Mutating a minibinder against a BrnT family toxin

The target is a BrnT family toxin from Archaeoglobales.

Target sequence: MRLVVKHHIAMKIAKKHGVAVAEVFEVLEGDFLYMRVKGNRYRIIGKTLGGRFLTIFVDKKGQIYELVTARDSTDSEKRLYKKKMEG

Starting binder sequence: QEDKEFLKKQAKKELKKLLKILDKEVKEKKKIAARGSASSGKAKKEAKKIAKKIRRVFIAMFASLKILKQLERGDDEYFFDVFKNQ

Co-folded model of the target and the binder:
Amino acid sequence: MRLVVKHHIAMKIAKKHGVAVAEVFEVLEGDFLYMRVKGNRYRIIGKTLGGRFLTIFVDKKGQIYELVTARDSTDSEKRLYKKKMEG
Amino acid sequence: QEDKEFLKKQAKKELKKLLKILDKEVKEKKKIAARGSASSGKAKKEAKKIAKKIRRVFIAMFASLKILKQLERGDDEYFFDVFKNQ
């Protein structure tokens, strides 16, 4: 599966949320929750290699996902991850 | 441009962070090997977790290097093979 990250999205998440594109990739290479939120948009919740919890939104466009945004997870999102992934 | 330089600095900072994580995991691997009971089931499971994390760190470092190459070429997007192949 392929993720596309456009330059302006990379700038947005870096400046607005302090999230590096590499951190998004770290989450997606690990164990993460994956859920549809509406239409072709999916919410992903996972951890970076440094232990940072990120919530990532992507749009599925055929065989490609496009990054919409990424931010630090809320407390409720962290609790959901722990419930589903850690027991 | 200024955006390009900002993203370059961010990718380099991420590489430095990943190198620190790699160093930590390599040291932990050495501690497990030095315990003298490295063949125990618990030690083998622990070593497998560390090996998996080291592999993920290398993959993440290559992703950061790809970002730097794309910025040098003037590419306007990145792409990665993600979402584990079932």

None of these binders has been made or assayed, so every structure and binding effect is a prediction.

What happens on mutating the binder's leucine 7 to valine and isoleucine 21 to methionine? Predicted binding is reduced, and the starting design remains the running best. Val7 still meets target Ala10 and Met11, and Met21 still meets target Leu49. Farther away, binder Val82 and Phe83 lose target Leu3 and Tyr34, respectively, but the contacts single out neither mutation.

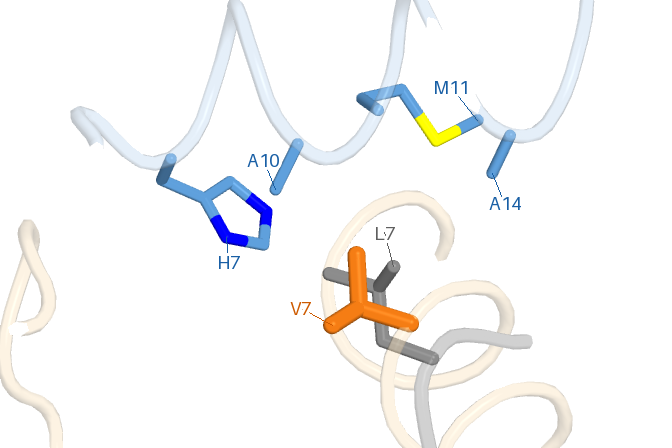
Leucine 7 to valine beside target Ala10 and Met11, with the old side chain gray, the new one orange and target residues blue. Only one of the repeated predictions is pictured each time, with dashes for its possible hydrogen bonds; the text counts only contacts that most of the models share.

How does a mutant with lysine 17 to methionine and glutamate 77 to histidine fare? It scores level with the start and is not kept. The binder gives up salt bridges from Lys17 to target Glu23 and from Glu77 to target Lys6, which suggests that neither is essential.

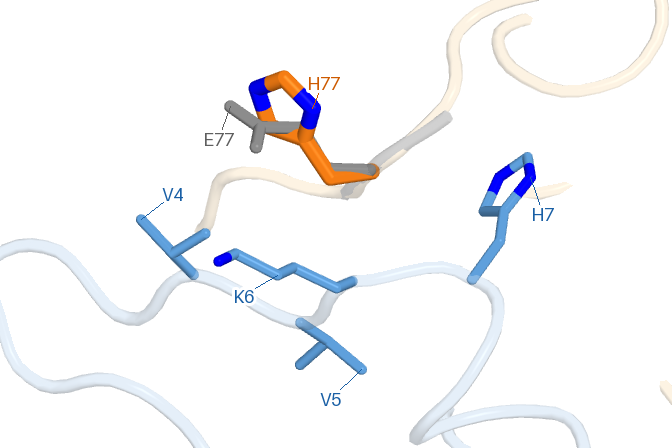
Glutamate 77 to histidine near target Val4 and Lys6.

What follows from changing isoleucine 67 to tyrosine and aspartate 76 to serine? The modelled interaction gets stronger, making this the running best. In the binder's second helix, Ile67 lies against target Val21 and Ala22, whereas Tyr67 reaches Val21 and Phe25. Loop residue 76 keeps its backbone hydrogen bond to target His7. Aromatic packing on Phe25 is a plausible cause, though the two mutations are never separated.

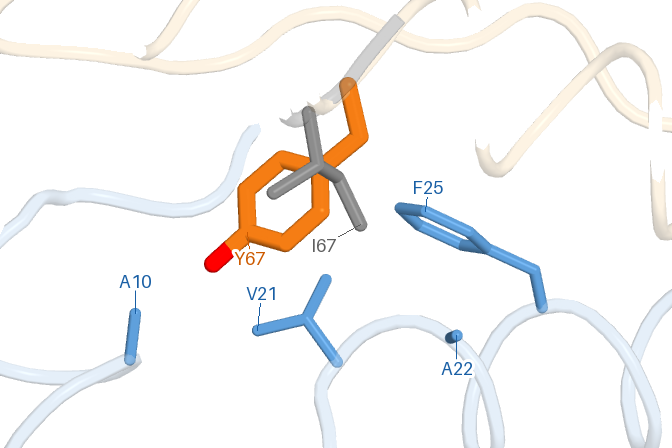
Isoleucine 67 to tyrosine with target Val21, Ala22 and Phe25.

What is the effect of adding lysine 4 to leucine and alanine 63 to leucine? Predicted binding is unchanged, and the mutant is set aside. In the second helix, Leu63 extends beyond target Phe25 to Glu29, while in the first, Leu4 loses the lysine's contact with target His7. The effects may cancel, or both may be small.

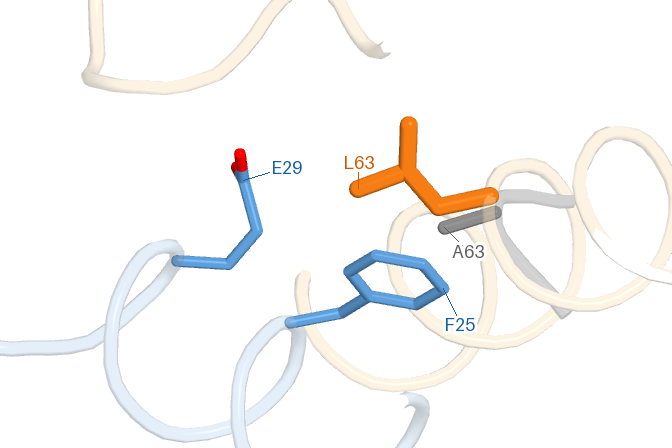
Alanine 63 to leucine beside target Phe25 and Glu29.

And if lysine 17 to arginine accompanies lysine 4 to leucine and alanine 63 to leucine? The calculation has no clear preference, so the running best stands. The leucines make the same trade as before, and Arg17 only grazes target Glu23, Glu26 and Gly50, forming no steady salt bridge.

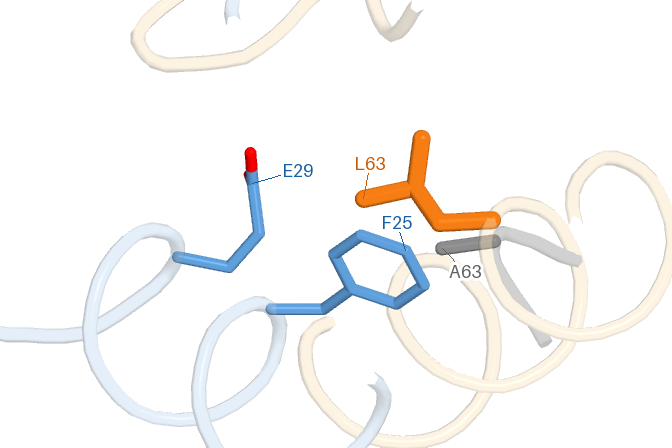
Alanine 63 to leucine in this mutant, with target Phe25 and Glu29.

Do tyrosine 78 to phenylalanine and glutamine 86 to lysine alter the prediction? The modelled interaction stays about as strong, and neither is retained. On the binder's strand, Phe78 loses a hydrogen bond to target His7 but preserves the ring's packing and the backbone bond to target Val5, so the hydroxyl appears dispensable. Terminal residue 86 only brushes target Tyr34 in either form.

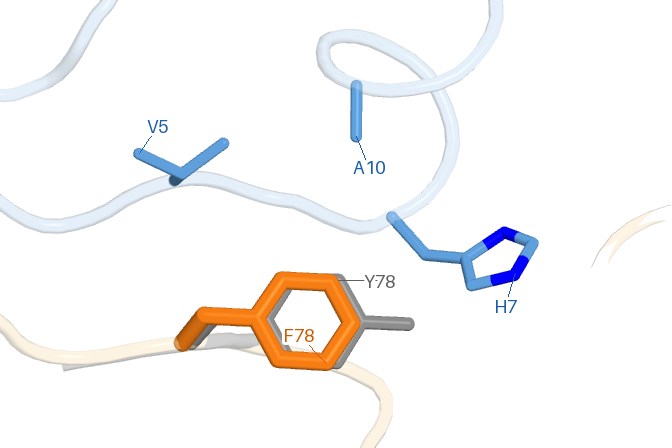
Tyrosine 78 to phenylalanine near target Val5 and His7.

What comes of combining valine 57 to threonine, alanine 63 to leucine and serine 64 to threonine? This second-helix mutant is favored by the calculation and becomes the running best. Thr57 stays against target Leu49, Leu63 spans target Phe25 and Glu29, and Thr64 settles onto target Ala22, which serine hardly reaches. Threonine's extra methyl group may fill a gap there. Leu63 brings no net gain in its earlier combinations, so the credit cannot go to it alone.

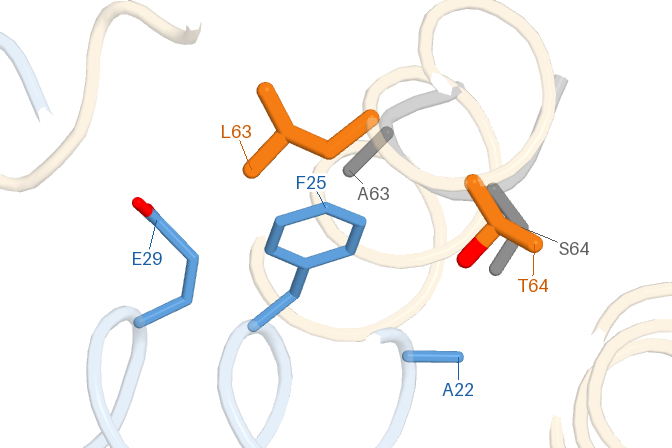
Alanine 63 to leucine and serine 64 to threonine with target Ala22, Phe25 and Glu29.

How does the binder respond to glutamate 14 to tryptophan, glutamate 77 to aspartate and phenylalanine 80 to methionine? The mutant scores below the running best and is dropped. Trp14 adds packing and a hydrogen bond to target Glu26, but on the strand Met80 loses target Val5 and Asp77 scarcely reaches target Lys6. Binder Leu18 and Ile21 also leave target Leu49. These losses may outweigh what tryptophan offers.

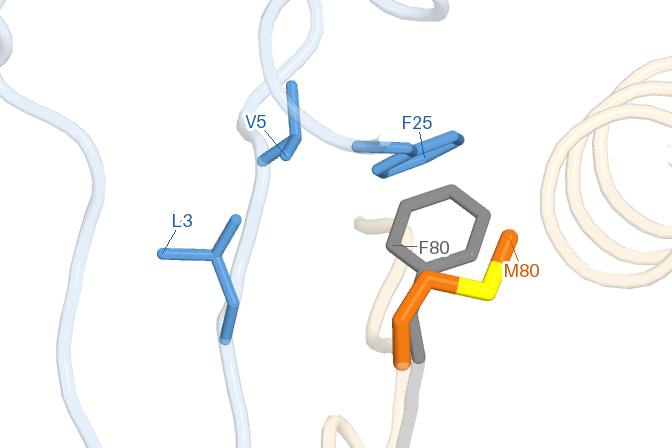
Phenylalanine 80 to methionine among target Leu3, Val5 and Phe25.

What about phenylalanine 6 to leucine, glutamate 77 to valine and phenylalanine 79 to tyrosine? Predicted binding holds steady, and none is adopted. Leu6 retains target Met11 and Lys15 but loses Ala14, Val77 makes only glancing contacts, and Tyr79 adds target Arg2 to its contact with Val4. The small gains and losses seem to balance.

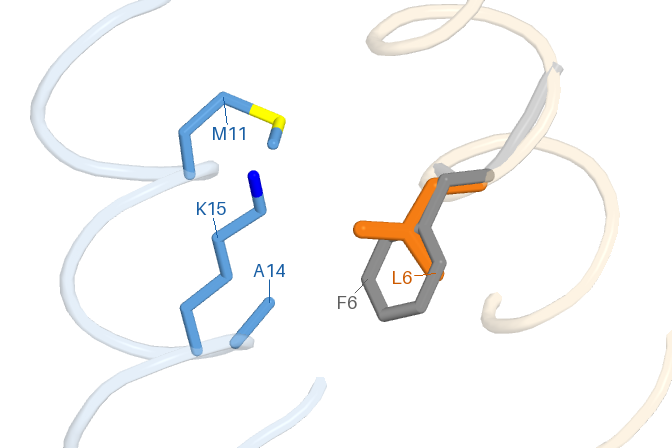
Phenylalanine 6 to leucine beside target Met11, Ala14 and Lys15.

Where does a mutant with aspartate 3 to asparagine, glutamine 10 to leucine and arginine 56 to glutamate land? It scores about even with the running best, which stays. Asn3 still touches target Met11, but Leu10 loses a hydrogen bond to the backbone of target Val19. Glu56 loses those to target Glu26 and Lys47 and sits near the target's like-charged Asp31. The contacts do not explain why this costs so little, though binder Lys52 gains a salt bridge to Asp31.

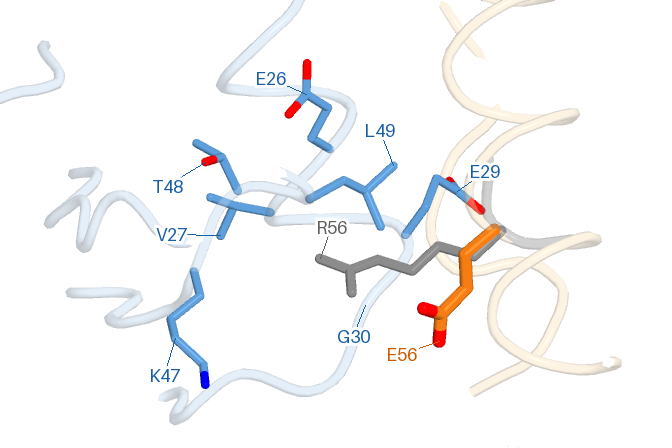
Arginine 56 to glutamate with target Glu26, Glu29, Lys47 and Leu49.

What do alanine 60 to valine and glycine 74 to aspartate do? They leave predicted binding unchanged and are not carried forward. Val60 reaches target Phe25 and Glu29 as well as Glu26, but nearby binder Thr64 loses target Ala22, so the extra bulk may just redistribute packing. Loop residue 74 makes no lasting target contact either way.

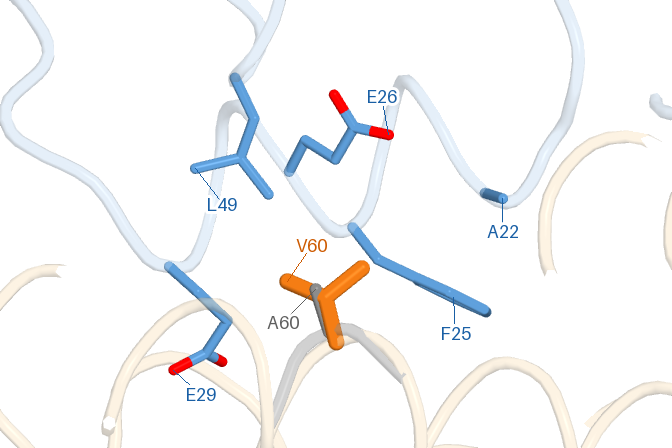
Alanine 60 to valine near target Phe25, Glu26 and Glu29.

How does the calculation treat leucine 7 to phenylalanine with aspartate 81 to glutamine? The pair is predicted to impair binding severely and is rejected. Phe7 adds a contact with target His7, but binder Asp3 and Phe6 both lose target Met11, as though the ring crowds them away. Gln81 trades a salt bridge with target Arg2 for a hydrogen bond to the backbone of target Met1. Either mutation, or both, could be responsible.

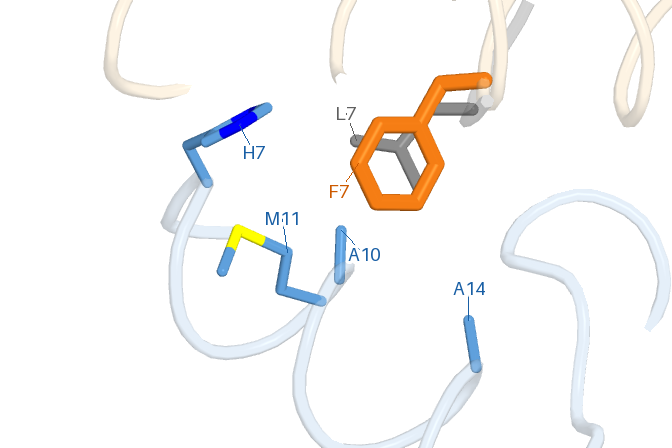
Leucine 7 to phenylalanine beside target His7, Ala10 and Met11.

What results from aspartate 3 to glutamate and valine 82 to alanine? The mutant is neither favored nor disfavored, and the running best is retained. The longer Glu3 forms a hydrogen bond to target His7, while Ala82 gives up a backbone bond to target Met1 and packing against Met1, Leu3 and Leu28. This end of the strand may tolerate loosening.

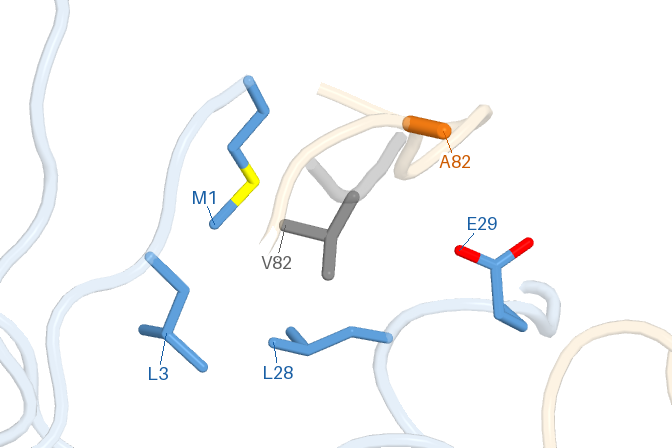
Valine 82 to alanine with target Met1, Leu3 and Leu28.

How do glutamate 14 to aspartate, glutamate 77 to leucine and phenylalanine 83 to tyrosine compare? The modelled interaction gets weaker, so all are discarded. Asp14 keeps target Ala22, Leu77 touches target Val4 as well as Lys6, and Tyr83 keeps its backbone bond to target Glu29. Binder Leu18 loses target Leu49, but that also happens in neutral mutants, leaving the cause unclear.

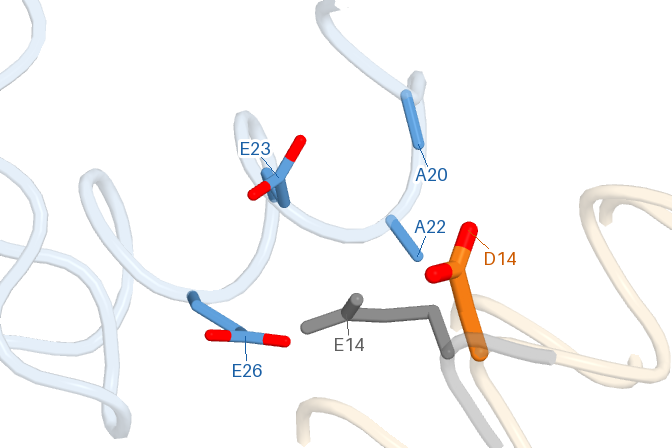
Glutamate 14 to aspartate near target Ala22, Glu23 and Glu26.

What happens with isoleucine 21 to lysine, arginine 56 to leucine and glutamate 77 to histidine? The calculation disfavors this mutant, and it is not kept. Leu56 cannot make arginine's hydrogen bonds, and binder residues 18, 56 and 57 all lose target Leu49, although Lys21 touches it and bonds to its backbone. His77 keeps target Lys6. Since both His77 and the loss of Arg56 are tolerated in other mutants, thinner packing around Leu49 is a reasonable suspect.

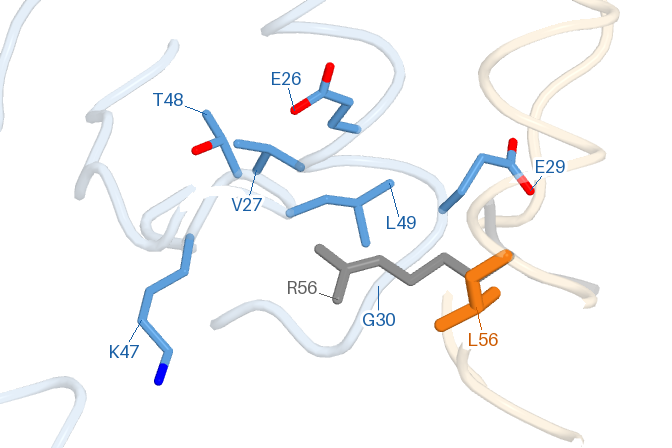
Arginine 56 to leucine with target Glu26, Glu29, Lys47 and Leu49.

What does pairing aspartate 3 to glutamate with isoleucine 21 to tyrosine do? Predicted binding is about the same, and the running best stays in place. Glu3 again bonds to target His7 without a net benefit, and Tyr21 takes over isoleucine's contact with target Leu49 while binder Leu18 loses its own.

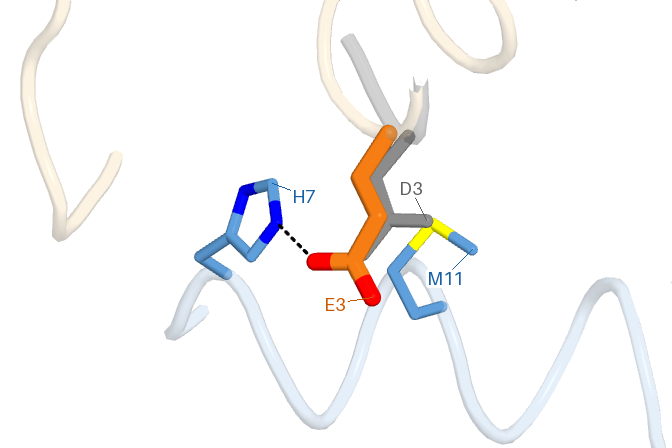
Aspartate 3 to glutamate beside target His7 and Met11.

The best design overall carries valine 57 to threonine, alanine 63 to leucine, serine 64 to threonine, isoleucine 67 to tyrosine and aspartate 76 to serine. Its predicted binding is greatly improved over the start, and its interface is modelled with confidence.

Final binder sequence: QEDKEFLKKQAKKELKKLLKILDKEVKEKKKIAARGSASSGKAKKEAKKIAKKIRRTFIAMFLTLKYLKQLERGDSEYFFDVFKNQ

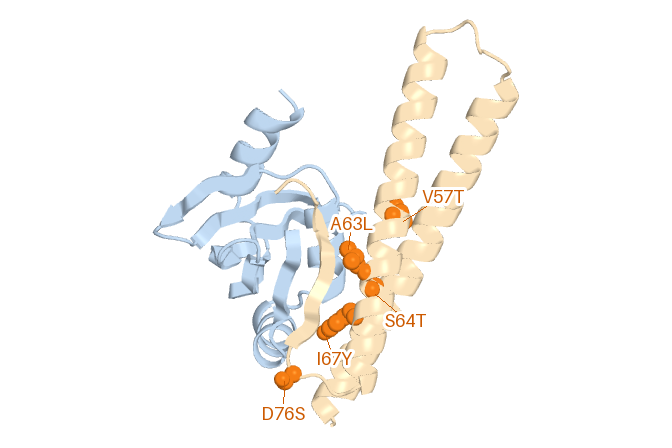
The final complex, with the target pale blue, the binder pale orange and side chains that differ from the start as orange spheres.

The predictions favor a binder whose second helix covers target Val21, Ala22, Phe25 and Glu29, using leucine at 63, threonine at 64 and tyrosine at 67, though each was gained alongside other mutations. They also favor a strand paired with the target's first residues through backbone hydrogen bonds, with aromatic rings at 78 and 80 and an aspartate at 81 facing target Arg2. Hydrophobic residues at 6 and 7 cover target Met11, with leucine the best supported choice at 7, while binder Leu18, Ile21, Arg56 and Thr57 surround target Leu49.

The changes to avoid, each seen only in combination, are chiefly phenylalanine at 7 with loss of the charge at 81, followed by valine at 7, methionine at 80, tryptophan or aspartate at 14 and mutations that strip several contacts from target Leu49. A salt bridge from binder position 17 or 77, or a side-chain hydrogen bond to target His7, appears to matter little to predicted binding.